Building a Better Binder for a FeoA-like Domain

The target is the ferrous iron transporter FeoA-like domain-containing protein, from bacteria, and the binder is a small designed protein. Structures and outcomes alike are computed, not measured: every statement about binding here is a prediction resting on a modelled interface.

Target sequence: MQAINLTDLKHGKDAQILEISKTLPGVQEKLIAMGILPGKTISLLHSFPSYVFQIGHSRFAVDHEIASAISIKMLEI

Starting binder sequence: SEEEERIEIEAELAGVRVRLEGRSGGRVIIYLIKERERRRLTRRDRREIVRRLRRRIEELPEERRERLYEALEIAREMLEEIIEAQ

Backbone model:
């Protein structure tokens, strides 16, 4: 499995968030506060011009740098 | 670490909430659009949401506006995508 963060997720696949990187100052805390948490299922809707993804009933758009901070595990049904 | 550089603006209409967050000197722009299942979002609703957010941006110091205008355009596109998918 080569998928390691949100920028690697492909359309039609669901992933589980493993962790949020601490390398970008202040980003981890903000993402957590918005409900982007380890254990959540994430679906990528599209990646240009921003990474737009869905968790539950909410949609988010982040740039590439933030998307790279979201570590994931691919889900297979 | 400069907390005065964090800006957060929000509008809610027709069961959809849009939040834009900008950070001075930062490259973090976080958007949240929440959709309630039984509500139809119209283009009139999108126009009103965008107008409210733009007004909030215009109340900010000029040097903080550019990032939020970029975020607003992305949010506008996300709203249009929701409308088209209904």
């Amino acid at each position: 499995m080569q998928a390691i963060n949100l920028t690697d997720l492909k359309h039609g696949k669901d992933a589980q968030i493993l962790e949020i990187s601490k390398t970008l100052p202040g980003v981890q805390e903000k993402l957590i506060a918005m409900g982007i948490l380890p254990g959540k299922t994430i679906s990528l809707l599209h990646s240009f011009p921003s990474y737009v993804f869905q968790i539950g009933h909410s949609r988010f758009a982040v740039d590439h740098e933030i998307a790279s901070a979201i570590s994931i595990k691919m889900l297979e049904i | 670490s400069e907390e005065e550089e964090r800006i957060e603006i929000e509008a809610e209409l027709a069961g959809v909430r849009v939040r834009l967050e900008g950070r001075s000197g930062g490259r973090v722009i976080i958007y949240l659009i929440k959709e309630r299942e039984r509500r139809r979002l119209t283009r009139r609703d999108r126009r009103e949401i965008v107008r409210r957010l733009r007004r909030r941006i215009e109340e900010l110091p000029e040097e903080r506006r550019e990032r939020l205008y970029e975020a607003l355009e992305i949010a506008r596109e996300m709203l249009e995508e929701i409308i088209e998918a209904q």

The starting binder is the first template. Each candidate changes one or more of its residues and is compared with the template of the moment.

The first candidate has threonine in place of Arg27, on the binder's third strand. Toward the target, it is predicted to be neither stronger nor weaker than the template, which stays as it was. Arg27 comes only lightly near the target's Asp63 and Glu65, while the threonine forms a hydrogen bond to Glu65. A short polar side chain probably makes up for the lost positive charge here.

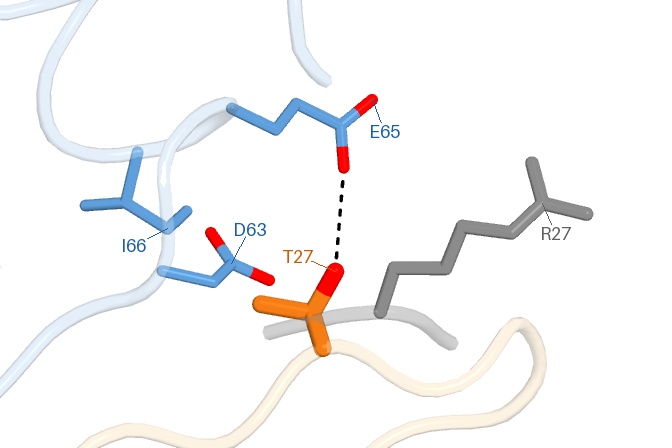
Threonine in place of the binder's Arg27, near the target's Asp63, Glu65 and Ile66; the old side chain is gray, the new one orange and the target's residues blue. The close-ups each come from a single predicted structure, whose polar contacts are dashed; a bond that most other predictions lack is treated as absent in the text.

The next candidate has histidine in place of Glu35, in a binder loop. Scoring against the target places it level with the template in predicted binding, so the template is kept. The backbone of Glu35 hydrogen-bonds with the backbone of the target's His57, and in the model histidine has no lasting contact. The loss seems to cost little, perhaps because the glutamate side chain itself was doing no visible work.

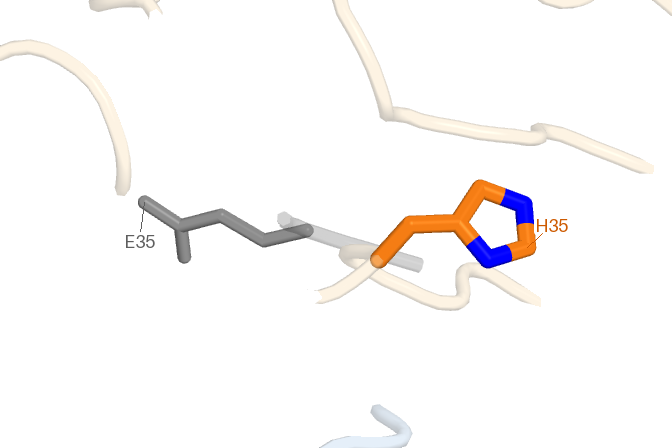
Histidine in place of the binder's Glu35, with the old binder laid onto the new pose; no target residue is close enough to be drawn.

Three changes come together in the following candidate: glutamine in place of Lys34 on the third strand, and phenylalanine in place of Tyr69 and glutamate in place of Ala85, both on the second helix. According to the structural model, the set increases predicted binding by a large margin, and all three changes are carried forward. Lys34 only grazes the target's His57 and Ser58, and its replacement makes no steady contact. Residue 69 touches nothing on the target before or after. Glu85, where alanine had no contact, forms a salt bridge with the target's Arg59. That pairing of opposite charges is the likeliest contributor, but the changes were not tested apart.

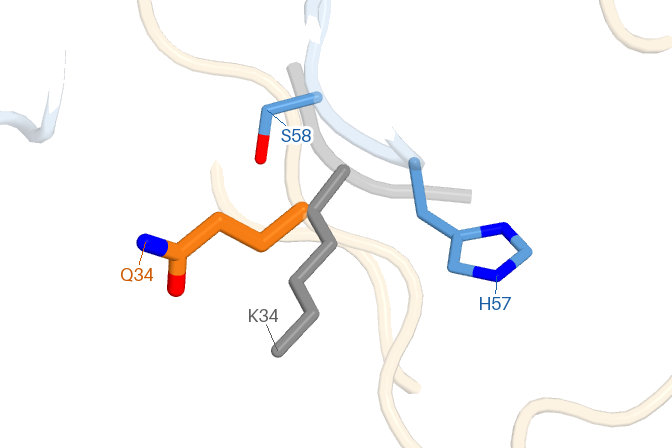
Glutamine in place of the binder's Lys34, near the target's His57 and Ser58.

Now lysine takes the place of Glu81, also on the second helix. In the computational screen, this change is predicted to weaken binding greatly, and the template is kept. Glu81 hydrogen-bonds to the target's His46 and forms a salt bridge with its Arg59. Lysine keeps only a slight contact with Arg59. The likely reason is charge: a positive side chain now faces a positive arginine.

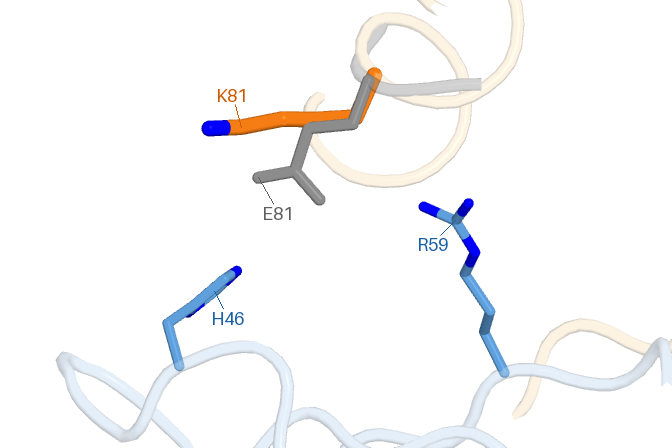
Lysine in place of the binder's Glu81, near the target's His46 and Arg59.

Another candidate has histidine in place of Ile30, in the middle of the third strand. The change is predicted to hurt binding, and the template is unchanged. Ile30 sits lightly against the target's Phe60 and Ala61, whereas histidine presses on the target's Lys30 and Met34. Nearby, the binder's Val28 gains contact with the target's Ile66 and its Met78 with Ala61, but its Ile29 loses Ile66. More contact does not mean better contact: a polar ring is probably a poor partner for a greasy methionine and a charged lysine.

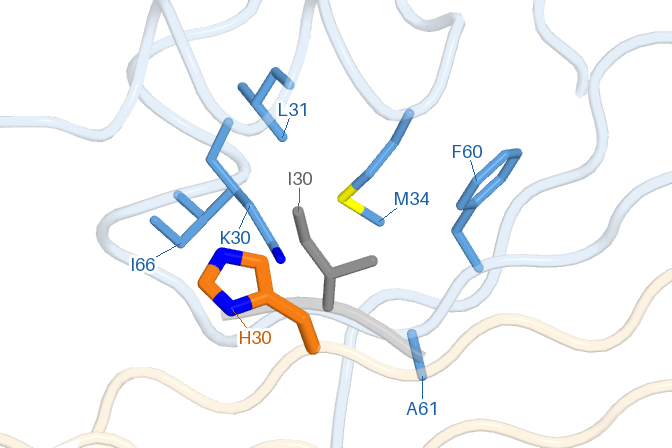
Histidine in place of the binder's Ile30, near the target's Lys30, Leu31, Met34, Phe60, Ala61 and Ile66.

On the same strand, glutamine is placed at position 33 instead of isoleucine. This change seems to help binding, by the model's prediction, and Gln33 joins the template. Both side chains make only slight contact with the target's His57 and Ser58, though the binder's Tyr31 now also rests on Ser58. The contacts explain little of the gain; a polar side chain may simply suit these polar neighbors better than a greasy one.

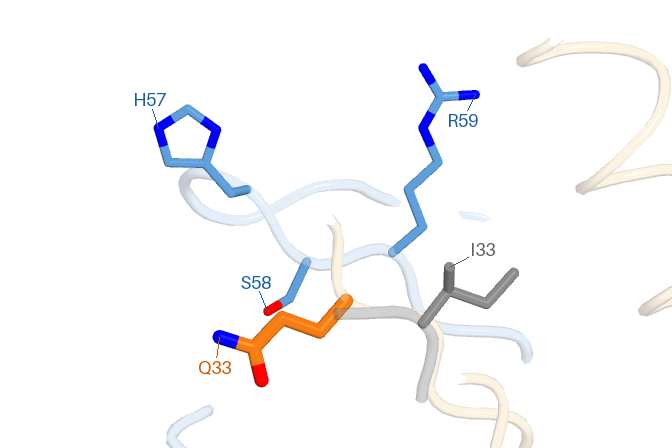
Glutamine in place of the binder's Ile33, near the target's His57, Ser58 and Arg59.

A double change follows: aspartate in place of Leu32 on the third strand and tryptophan in place of Met78 on the second helix. Toward the target, this candidate is predicted to be much the weaker binder, so neither change is kept. In the template, the backbone of Leu32 hydrogen-bonds with that of the target's Arg59, and Met78 packs against Val52, Arg59 and Phe60. The model cannot place the changed binder with confidence, so no new contacts can be read. Putting a charge where leucine was, or a bulky ring where methionine fitted, could each be to blame.

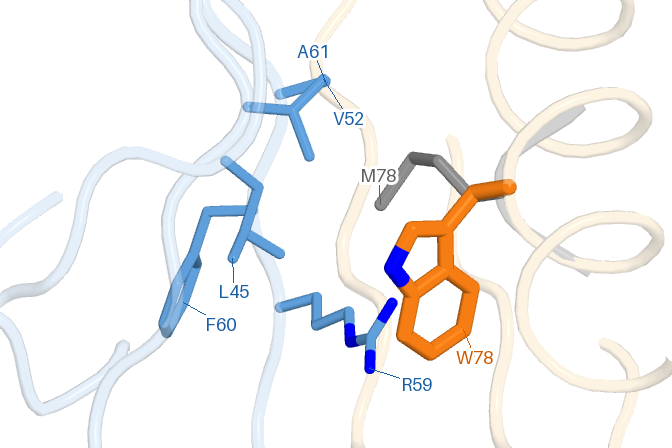
Tryptophan in place of the binder's Met78, laid onto the earlier design's pose, near the target's Leu45, Val52, Arg59, Phe60 and Ala61.

Next come glutamate in place of Gln34, tyrosine in place of Arg36 and methionine in place of Glu81. Scoring places this candidate below the template in predicted binding, and the template stands. Glu34 keeps the backbone hydrogen bond with the target's His57 and adds a salt bridge with Arg59. Tyr36 still packs on His57 but loses a hydrogen bond to it. Met81 rests on His46 without the hydrogen bond or the salt bridge to Arg59 that Glu81 made. Elsewhere, the binder's Tyr31 gains a hydrogen bond to Ser58 and its Ile74 a contact with Ser50. The lost charge at 81 may outweigh these gains, though the three changes cannot be separated.

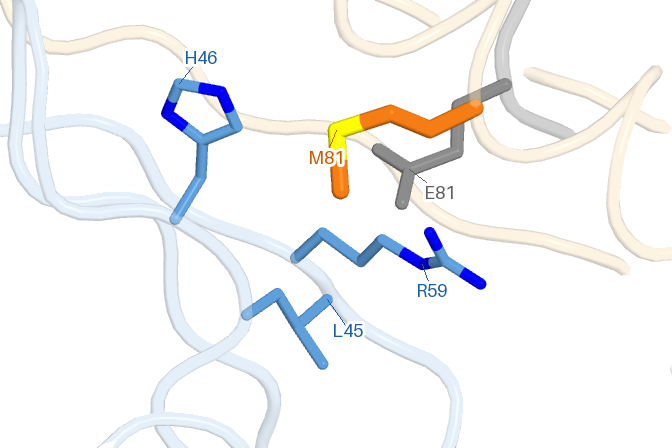
Methionine in place of the binder's Glu81, near the target's Leu45, His46 and Arg59.

Another triple change puts glutamate in place of Leu32, lysine in place of Arg36 and arginine in place of Met78. According to the structural model, it decreases predicted binding severely, and the template is kept. Leu32 and Met78 hold the target contacts already described, and Arg36 packs on and hydrogen-bonds to the target's His57. Again the model gives no trustworthy placement for the new side chains. The likely trouble is charge at positions 32 and 78, where the template has uncharged, greasy residues, but the blame cannot be divided.

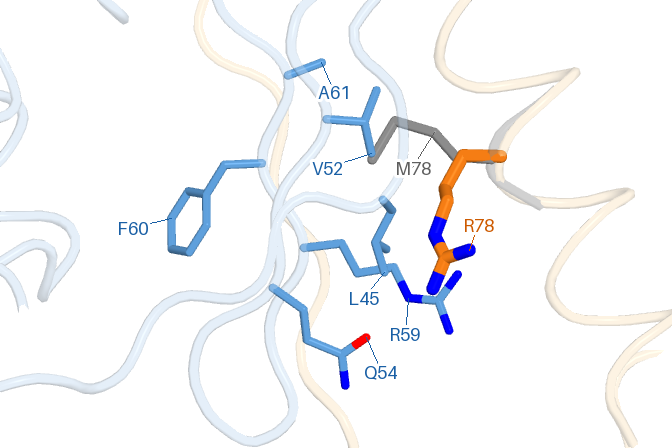
Arginine in place of the binder's Met78, laid onto the earlier design's pose, near the target's Leu45, Val52, Gln54, Arg59, Phe60 and Ala61.

Here leucine replaces Ile30 and tyrosine replaces Glu85. In the computational screen, the pair is predicted to weaken binding greatly, and the template remains. Leu30 keeps what Ile30 has, a backbone hydrogen bond with the target's Ala61 and packing against it. Tyr85, by contrast, makes no steady contact, so the salt bridge with the target's Arg59 is gone. That loss is the more visible suspect, but the pair was not split.

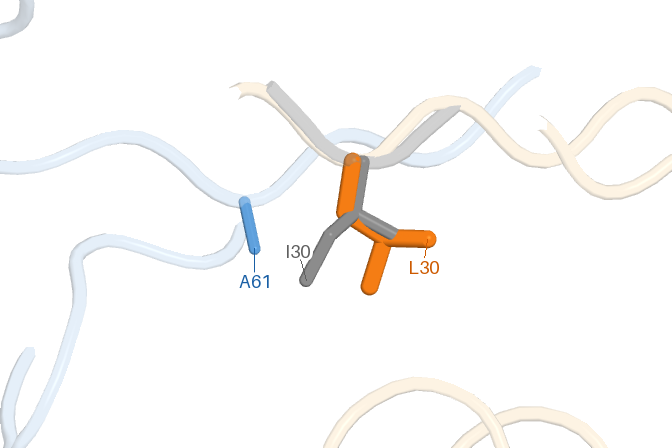
Leucine in place of the binder's Ile30, near the target's Ala61.

Phenylalanine now stands in place of Ile82 on the second helix. The change is predicted to hurt binding, and the template is kept. Either side chain only brushes the target's Arg59, so the contacts do not account for the drop. The larger aromatic ring may fit less comfortably than the compact isoleucine.

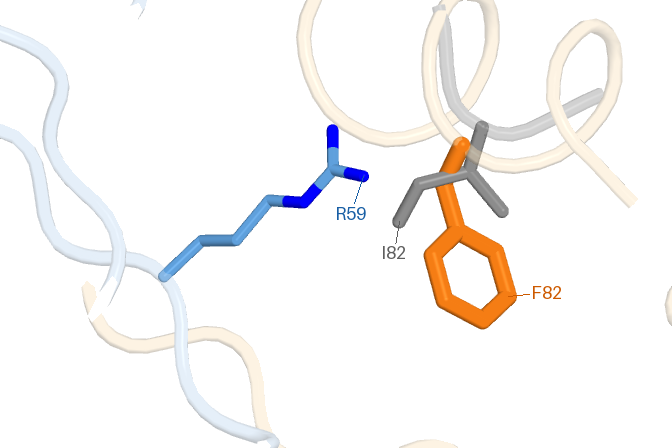
Phenylalanine in place of the binder's Ile82, near the target's Arg59.

In the next candidate, tryptophan replaces Arg36, in a binder loop. The change seems not to matter for predicted binding, and the template stays. Arg36 packs on the target's His57 and hydrogen-bonds to it; tryptophan only packs. The binder's Glu21 also loses its packing and salt bridge with the target's Lys30. Contact between the two aromatic side chains may offset what is lost.

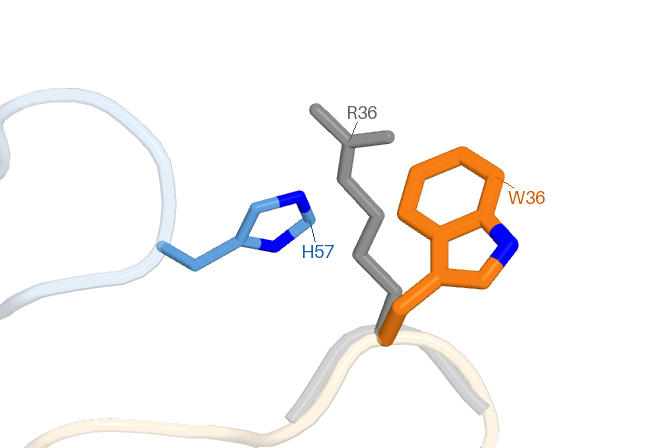
Tryptophan in place of the binder's Arg36, near the target's His57.

Threonine in place of Ile74, on the second helix, is tried next. Toward the target, this candidate is predicted to be neither stronger nor weaker, and the template is unchanged. Ile74 packs on the target's Pro49, while the smaller threonine lies only loosely near Ser50 and Ala61. The isoleucine's contact apparently contributes little.

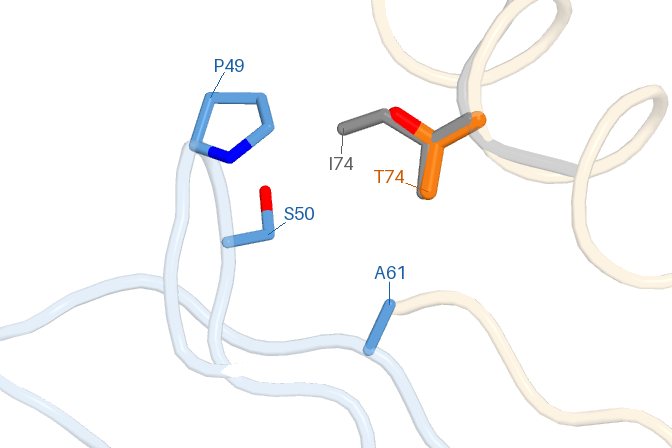
Threonine in place of the binder's Ile74, near the target's Pro49, Ser50 and Ala61.

A further candidate combines alanine in place of Arg19, glutamine in place of Arg27 and glutamine in place of Glu81. Scoring places it far below the template in predicted binding, and none of the changes is kept. Position 19, on the second strand, has no target contact either way. Arg27 packs on the target's Asp63 and Ile66 and forms salt bridges with Asp63 and Glu65; Gln27 retains only the packing on Ile66. Gln81 just grazes Arg59, losing both the hydrogen bond to His46 and the salt bridge. Glutamine is polar but uncharged, so the lost charge pairs probably matter, in proportions that remain unknown.

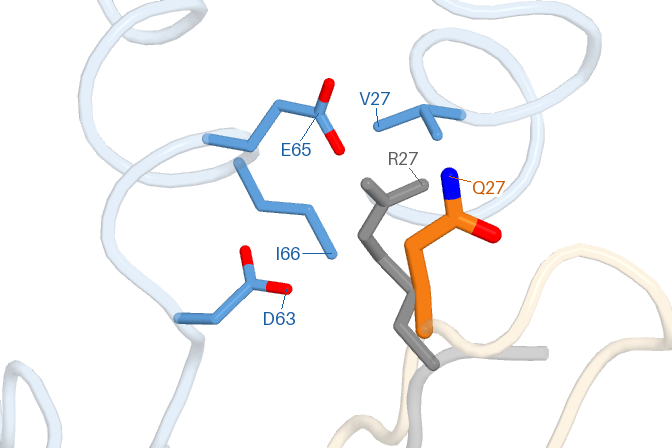
Glutamine in place of the binder's Arg27, near the target's Val27, Asp63, Glu65 and Ile66.

Lysine in place of Arg27 is then paired with tyrosine in place of Arg36. According to the structural model, the pair leaves predicted binding unaffected, and the template is kept. Lys27 still forms salt bridges with the target's Asp63 and Glu65 and packs on Glu65 and Ile66, while Tyr36 touches His57 only lightly. Keeping the positive charge at 27 probably helps the pair hold level.

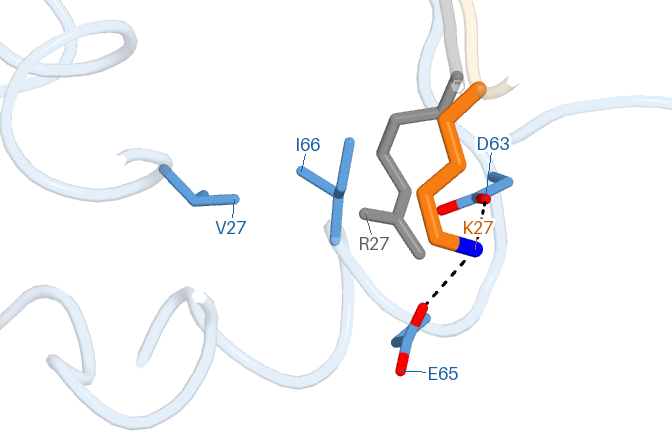
Lysine in place of the binder's Arg27, near the target's Val27, Asp63, Glu65 and Ile66.

The candidate after that has glutamine in place of Tyr31 on the third strand. In the computational screen, it is predicted to strengthen binding, and Gln31 enters the template. Tyr31 packs on the target's Ser58 and Phe60; glutamine keeps Phe60 and exchanges Ser58 for Met34. This trade does not plainly explain the gain, though a slimmer side chain may settle more easily here.

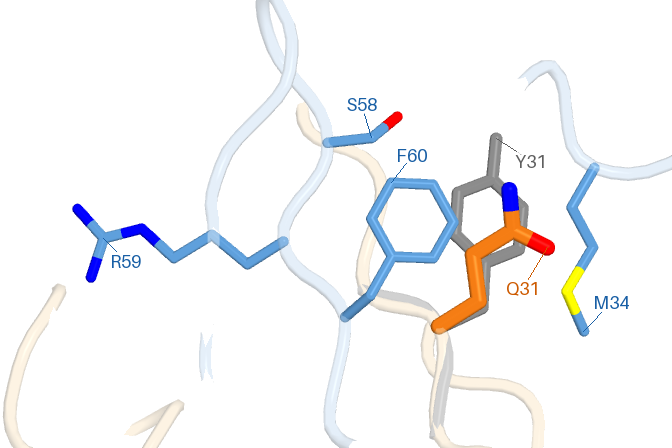
Glutamine in place of the binder's Tyr31, near the target's Met34, Ser58, Arg59 and Phe60.

Two changes near the target's Lys30 are made together: glutamate in place of Arg6, in a loop, and methionine in place of Arg23, on the second strand. The pair is predicted to help binding, and both changes are carried forward. Arg6 makes no steady contact in the template, but Glu6 forms a salt bridge with Lys30. Arg23 hydrogen-bonds to the backbone of the target's Pro25; Met23 instead packs on Val27 and Lys30. The binder's Glu21 loses its packing on Lys30. Removing positive charge near a lysine is the likely benefit, though the share of each change is unknown.

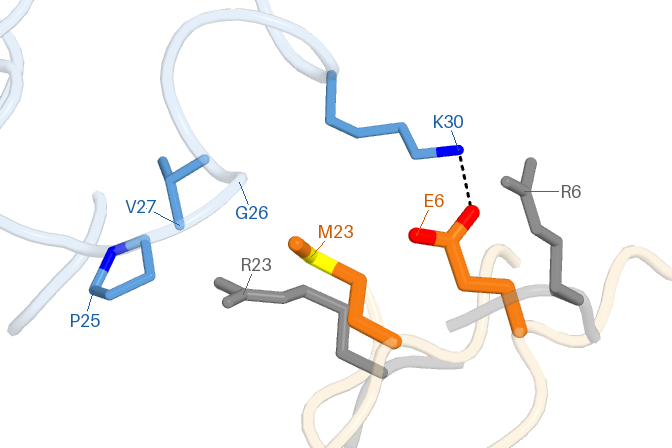
Glutamate in place of the binder's Arg6 and methionine in place of its Arg23, near the target's Pro25, Gly26, Val27 and Lys30.

Leucine in place of Glu35 returns to the loop position where histidine was tried. The change seems not to matter for predicted binding, and the template stays. Glu35 only skims the target's His57, and leucine makes no steady contact. The binder's Ile29 gains contact with Val62 while its Glu81 loses packing on His46. A side chain so loosely engaged probably has little to lose.

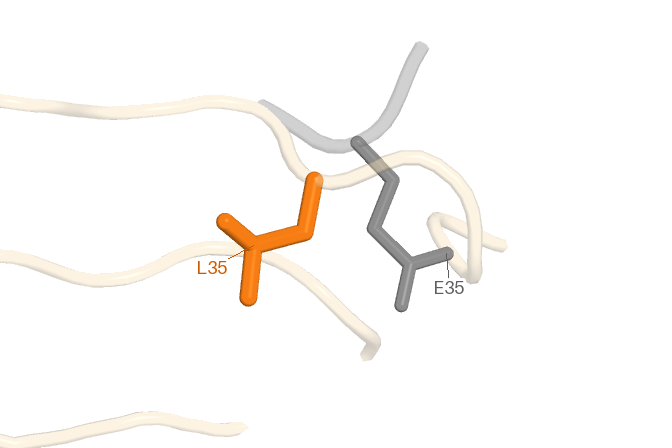
Leucine in place of the binder's Glu35; no target residue is close enough to be drawn.

The best design overall is therefore the template that gained Glu6 and Met23, which also carries Gln31, Gln33, Gln34, Phe69 and Glu85. Its predicted binding is far better than that of the starting binder.

Final binder sequence: SEEEEEIEIEAELAGVRVRLEGMSGGRVIIQLQQERERRRLTRRDRREIVRRLRRRIEELPEERRERLFEALEIAREMLEEIIEEQ

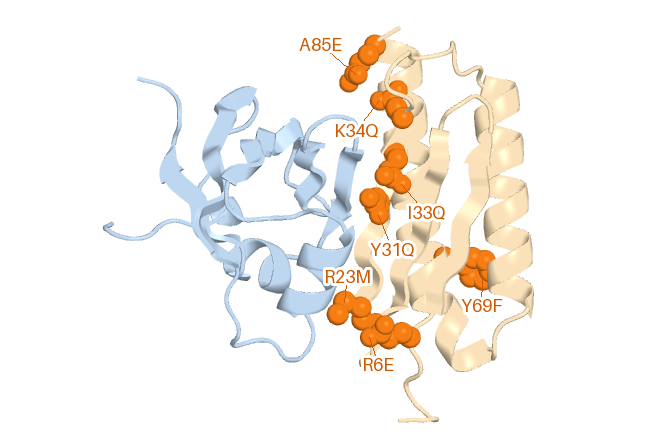
The whole final complex, with the target pale blue, the binder pale orange and the side chains that differ from the start shown as orange spheres.

What this target wants, as far as the predictions show, is a binder that answers its charges and covers its greasy patch. On the second helix, the predictions favor glutamate at position 81, facing the target's His46 and Arg59: lysine alone is much worse there, and methionine and glutamine appear only in weaker combinations. Glutamate at 85 also seems useful for pairing with Arg59, though it arrived and was removed only alongside other changes. Near the target's Lys30, the predictions favor an acid at position 6 and a greasy methionine at 23 over two arginines, a pair tested only together.

Between these charged sites, Met78 packs on Val52, Arg59, Phe60 and Ala61, while Leu32 holds a backbone hydrogen bond with Arg59. Every candidate that changed them changed both and fell far, so keeping both is the cautious choice. Isoleucine is favored over histidine at 30 and over phenylalanine at 82. Glutamine is favored at 31 and 33, for reasons the contacts leave unclear.

Other positions are more forgiving. Position 35 accepts histidine or leucine, 74 accepts threonine, and 36 accepts tryptophan. Position 27 accepts threonine, and lysine when paired with tyrosine at 36; glutamine there was seen only in a much weaker combination. Above all, the predictions advise against positive charge facing Arg59 from position 81, and they suggest caution about positive charge beside Lys30 and any charge at positions 32 and 78.